# Mutating a minibinder against a DUF6916 family protein

The target is a DUF6916 family protein from Sphingomonas, or possibly one domain of it. Its site combines several strands with the neighbouring loops, and an 89-residue helical minibinder lies across both.

Target sequence: MADEKLVLEDFAPHVGTDFTIPRAESSDLVAFKLIDAKPLPHKPNFGDFRDPFQLVFRVADQDVQPQGLYRLSHPMMGDQDIFLVPAGRSEAGVDYCATFN

Starting binder: MSELERLARELIAKGEALIETIDRILEEMERKGFDKTWIRYQLYKTRYEAKMLLENALDDEMIARQSIKFVEDNKVRVKMLYRQFKALQ

The predicted pose of the binder on its target:
Amino acid sequence: MADEKLVLEDFAPHVGTDFTIPRAESSDLVAFKLIDAKPLPHKPNFGDFRDPFQLVFRVADQDVQPQGLYRLSHPMMGDQDIFLVPAGRSEAGVDYCATFN
Amino acid sequence: MSELERLARELIAKGEALIETIDRILEEMERKGFDKTWIRYQLYKTRYEAKMLLENALDDEMIARQSIKFVEDNKVRVKMLYRQFKALQ
């Protein structure tokens, strides 16, 4: 019923797919392509907490979106509230990271 | 020195200081046998984010500026988490 806890396995099948932002000020959508999903080193044992992982999203434009909490929509995963931090810019666009632990 | 180089040096200095502060708090929590995990969880999350920025955010002025703001905001947040830890003892 409720999805209380997201894990790396929830995202890994969707690498290469787009998550989108519904914009209140514009009819345009911003596509955040999930380009990487990887585990992070464990420290220390937290018992019931999920294993930490990181997602990387890419937006194919040169404008850097501010860090913050984004409601990303995905056809298979629905709406997910994910805190994104811009972490790189290249010819391919701007990369954003999300850390789960 | 270039603006980018200046921003990169500032991000490194502040990011490393934040990580060091977090590590000192985590060490104190472990030394005192504190097993409340929500404060430690939040400190580790901030630590991962800071390390990611130090690894990735040094080569673009706009991203470096946002990263410095992130680190400065989280310095305040880490101080508040520490106060919460002290209040629970």

All structures and binding effects here are computed rather than measured. Each mutant is made from, and compared with, the working design, meaning the best design so far. Mutations are always in the binder.

## 1. Y48A+I63V

What happens when a side chain shrinks on each of binder helices 2 and 3?

Result: The mutant ranks about the same and is set aside. Binder Y48 touches target L40, P52 and T99 and hydrogen-bonds to the target's P41 backbone, whereas alanine only grazes L40. Binder V63 loses target R89 but keeps V64, P86, A87 and G88. The extra bulk seems dispensable in this setting.

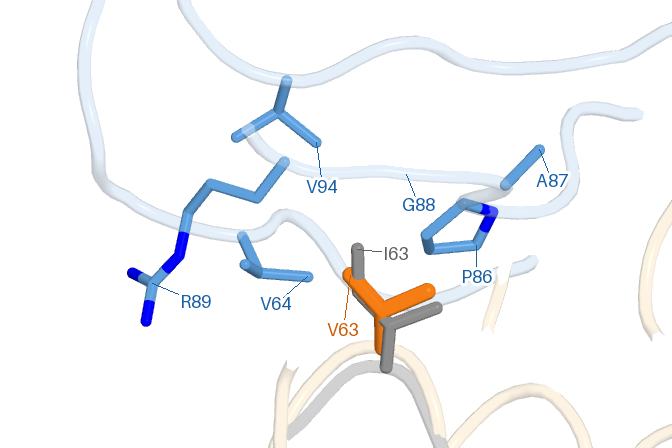
I63V near target V64, P86 and R89, with the old side chain gray, the new one orange and target residues blue. Each close-up shows one of several predicted models, with close polar atoms joined by dashes; only those that persist from model to model count as bonds in the text.

## 2. Q42D+K45Y

How does helix 2 fare with an added acid and a tyrosine in place of lysine?

Result: Predicted affinity increases, and both mutations are kept. Binder K45 hydrogen-bonds to the backbone of target T99. Tyrosine instead bonds to the backbone of target P41 and H42, adding contact with L40 and P52, nonpolar neighbours that plausibly suit its ring. Binder D42 just reaches target N101, where glutamine has no steady contact. The two contributions cannot be separated.

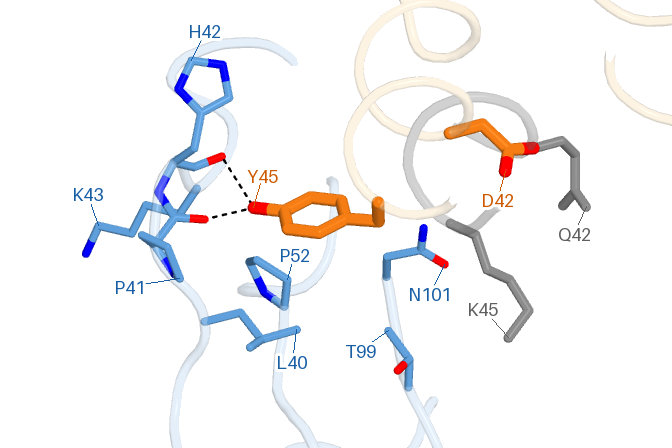
K45Y and Q42D with target L40, P41, H42, P52 and N101.

## 3. Y44T+D60K

What follows from removing a ring on helix 2 and reversing a loop charge?

Result: The mutant ranks far lower and is dropped. In the working design, binder Y44 rests against target H42, and binder D60 forms a salt bridge with target R89. The mutant cannot be placed reliably on the target. Repulsion between lysine and arginine is plausible, but either mutation could be responsible.

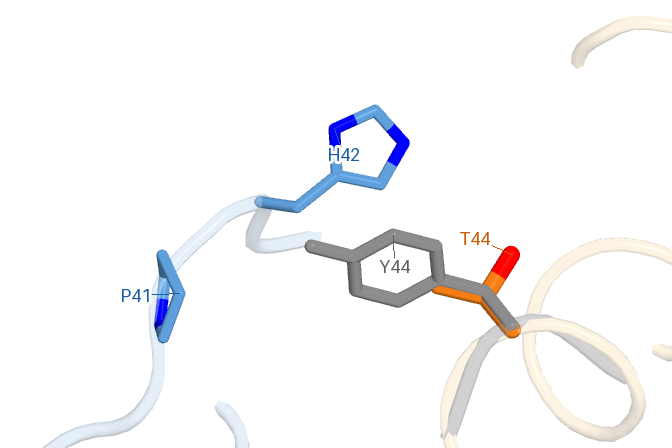
Y44T near target P41 and H42, with the mutant laid onto the working design's pose.

## 4. Y41L+M62D

What do leucine on helix 2 and aspartate on helix 3 do together?

Result: The modelled interface improves, making this the working design. Binder Y41 touches target P44, while leucine meets target K43, F49 and N101. Binder D62 retains methionine's contact with target V64 and adds a salt bridge to target R89. Nonpolar fit, charge pairing or both may explain the gain.

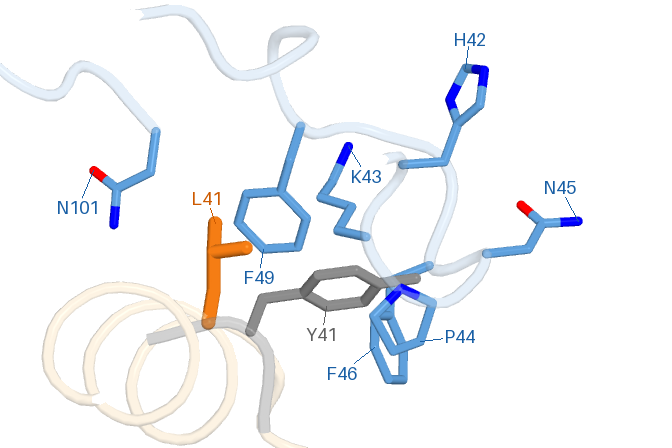
Y41L among target K43, P44, F46, F49 and N101.

## 5. D60K

What does the charge reversal at binder position 60 do alone?

Result: Predicted affinity decreases sharply, so aspartate stays. Lysine cannot replace its salt bridge with target R89, and no reliable binding arrangement emerges. This mutation is damaging even without Y44T, probably because it brings like charges together.

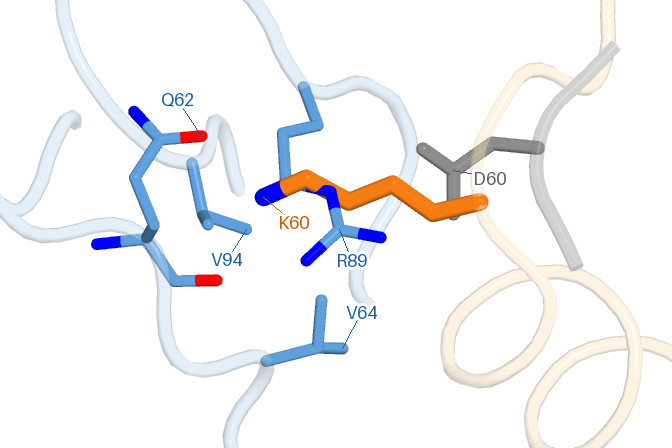
D60K near target V64 and R89, with the mutant superimposed on the working design's pose.

## 6. L41F+E49T

How does helix 2 respond to a larger side chain at 41 and a shorter one at 49?

Result: The ranking is essentially unchanged, and neither mutation is kept. Like leucine, binder F41 contacts target F49 and N101, but it trades target K43 for F46 and P52. Binder T49 retains little of glutamate's contact with target T99. Both changes may be tolerated, or their effects may cancel.

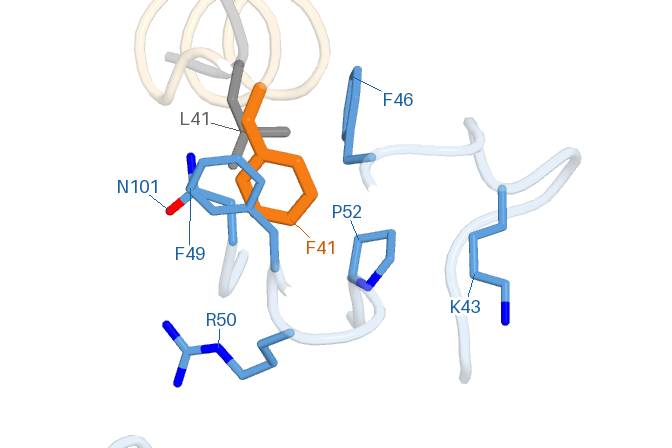
L41F with target K43, F46, F49, P52 and N101.

## 7. Y45D

What if binder position 45 carries a small acid?

Result: The modelled interface deteriorates greatly, and tyrosine is retained. Aspartate touches target T99 and hydrogen-bonds to target N101, but gives up tyrosine's contacts with target K43 and P52 and its bond to the P41 backbone. A short, charged group probably covers this partly nonpolar patch poorly.

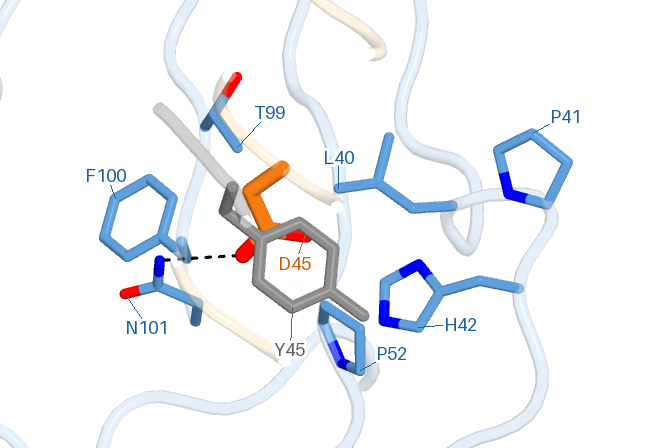
Y45D with target P41, P52, T99 and N101.

## 8. D60S

How does a neutral, polar residue fare at binder position 60?

Result: This mutant ranks far lower and is discarded. Serine only brushes target R89, and the salt bridges from both binder D60 and D62 disappear. Since serine brings no repulsion, the negative charge itself appears to matter.

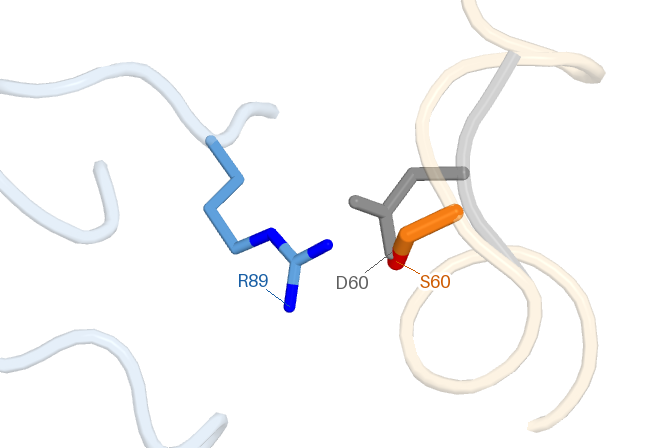
D60S beside target R89.

## 9. W38R

What comes of exchanging tryptophan for arginine early in helix 2?

Result: The mutant ranks higher and becomes the working design. Arginine preserves tryptophan's contact with target F49 and adds a hydrogen bond to the backbone of target N101. Binder D42 now also bonds to that asparagine. A long side chain with a hydrogen-bond donor at its tip seems able to serve both target residues.

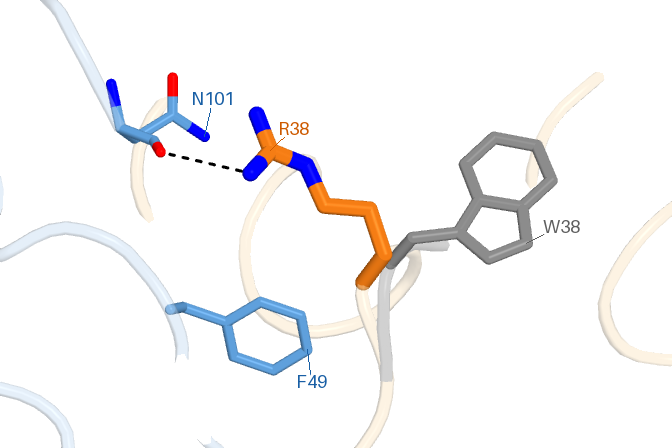
W38R with target F49 and N101.

## 10. Y45M

How does flexible, nonpolar methionine compare with tyrosine at binder position 45?

Result: Predicted affinity holds about level, so tyrosine stays. Methionine keeps target P52 and N101 and gains T99, while losing target L40, P44 and a hydrogen bond to the H42 backbone. Taken with Y45D, this suggests that nonpolar bulk matters more here than the hydroxyl.

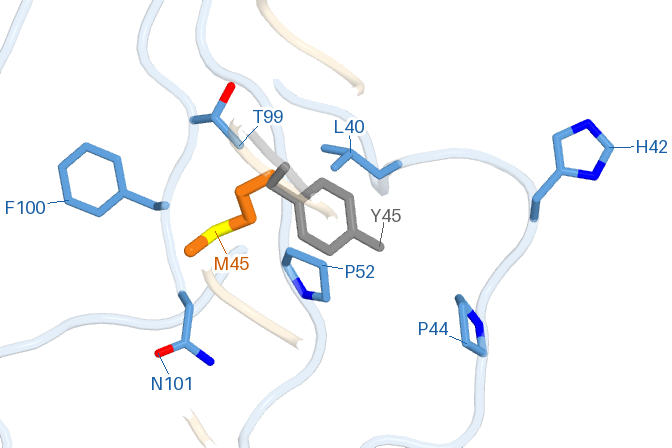
Y45M with target L40, H42, P52, T99 and N101.

## 11. L53Y+D60E

What is the effect of a ring at binder position 53 and a longer acid at 60?

Result: Predicted affinity decreases, and the pair is dropped. Binder Y53 meets target V85 and A87 just as leucine does, and binder E60 preserves the salt bridge to target R89. The contacts do not explain the loss, and neither mutation is tested alone.

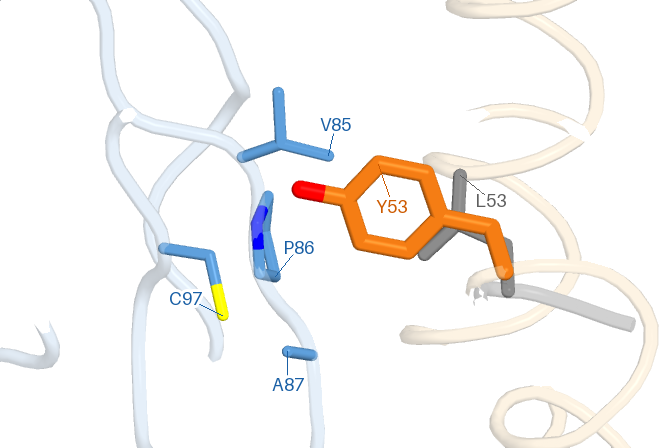
L53Y with target V85, P86, A87 and C97.

## 12. D42P

What happens with proline at binder position 42?

Result: The ranking falls a long way, leaving aspartate in place. Its hydrogen bond to target N101 vanishes in the mutant, as does the one from binder R38, and proline finds no lasting contact. Proline lacks a backbone amide hydrogen, so it may also distort helix 2.

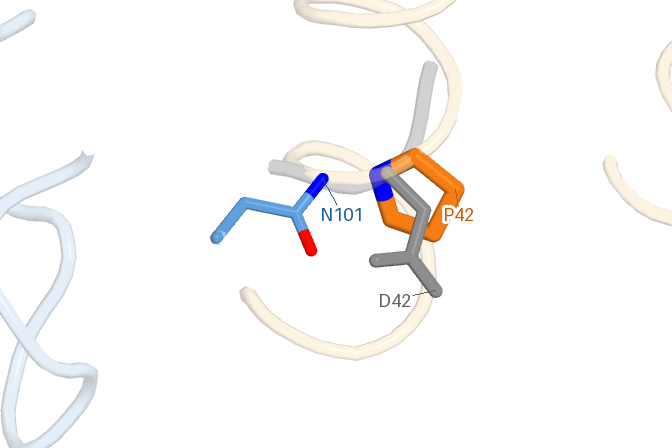
D42P beside target N101.

## 13. R40Y

How does tyrosine compare with arginine at binder position 40?

Result: The modelled interface improves, and R40Y is carried forward. Arginine only skims target P44 and F46. Tyrosine lies against target K43 and hydrogen-bonds to it, and binder Y44 joins in contacting that lysine. A neutral ring with a hydroxyl plausibly suits this positive neighbour better than another positive charge.

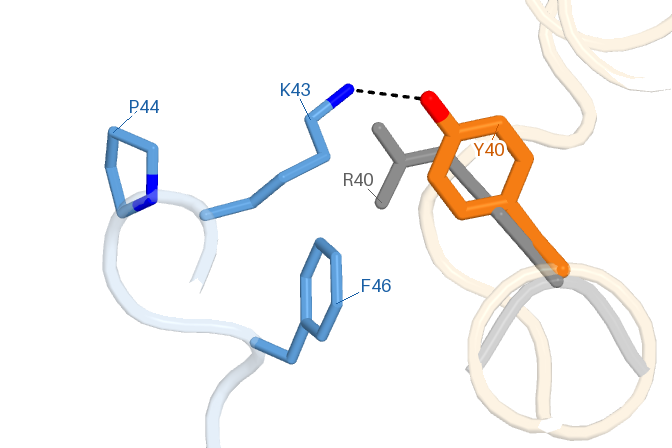
R40Y with target K43, P44 and F46.

## 14. I63F

What does an aromatic side chain do at position 63 of helix 3?

Result: Predicted affinity decreases steeply, so isoleucine remains. Phenylalanine still touches target P86, A87 and G88 but loses V64. Further along the helix, binder Q66 loses target P86, and binder K69 and F70 lose contacts with target Q67. Since the smaller valine is tolerated in mutant 1, the ring may be too bulky to let the helix settle.

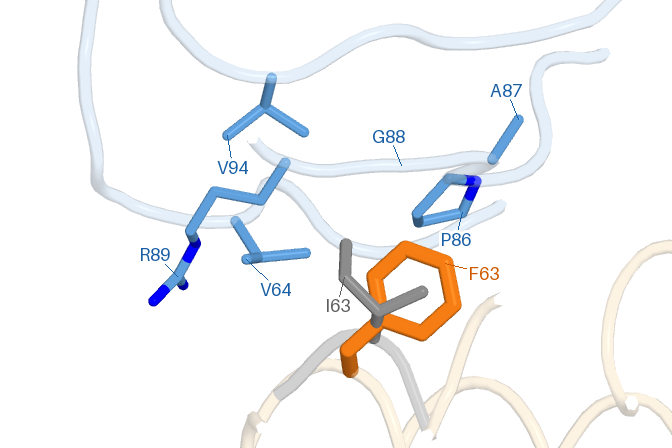
I63F with target V64, P86, A87 and G88.

## 15. F70Q+D73H

How does helix 3 fare with glutamine at 70 and histidine at 73?

Result: The modelled interface deteriorates markedly, and neither mutation is kept. Hydrogen bonds to target Q67 from binder D73 and the F70 backbone are lost. Binder Q70 keeps target V85 and adds target F83, which the histidine scarcely reaches. Helix 2 also loses contacts with target T99 and V85. A polar amide may suit this nonpolar spot poorly, though the pair does not isolate that effect.

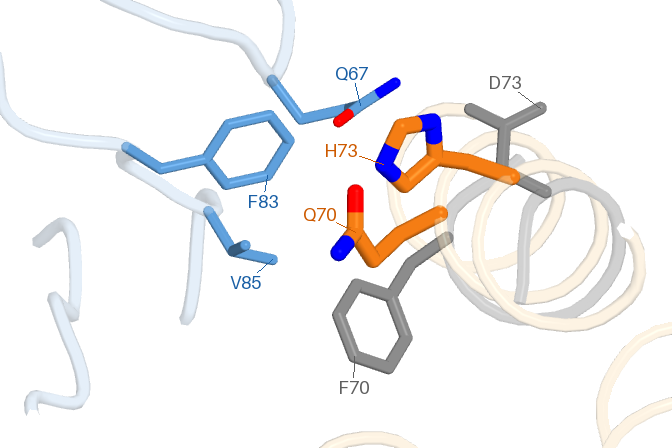
F70Q and D73H with target Q67, F83 and V85.

## 16. D73T

What if binder position 73 alone changes, to threonine?

Result: The mutant ranks about level, and the working design stands. Threonine makes no steady contact in place of aspartate's hydrogen bond to target Q67. That glutamine also switches backbone partners, from binder F70 to Q66. The aspartate's bond appears dispensable, which casts suspicion on F70Q in mutant 15 without clearing the histidine.

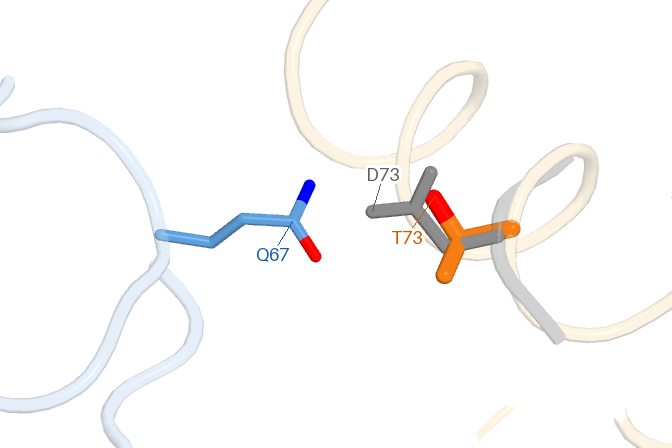
D73T beside target Q67.

## The final design and what the target wants

The best design is mutant 13, which carries W38R+R40Y+Y41L+Q42D+K45Y+M62D and ranks far higher than the start.

Final binder: MSELERLARELIAKGEALIETIDRILEEMERKGFDKTRIYLDLYYTRYEAKMLLENALDDEDIARQSIKFVEDNKVRVKMLYRQFKALQ

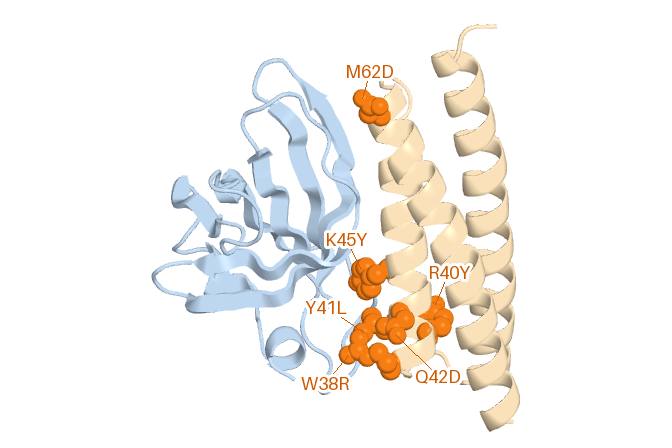
The final complex, with the target pale blue, the binder pale orange and side chains that differ from the start as orange spheres.

Near target R89, the predictions favor negative charge, most clearly aspartate at binder position 60, with binder D62 as possible support. Against target V64 and P86 to G88, they favor a compact, branched side chain at binder position 63. Binder L53 and F70 cover target V85 and seem worth keeping, although each is changed only as part of a pair.

Along the target's loops, the predictions favor tyrosine or methionine at binder position 45 near target P52, and leucine or phenylalanine at 41 near target F49. They also favor binder Y40 beside target K43, and binder R38 and D42 hydrogen-bonding to target N101.

They disfavor lysine or serine at binder position 60, aspartate at 45, phenylalanine at 63 and proline at 42.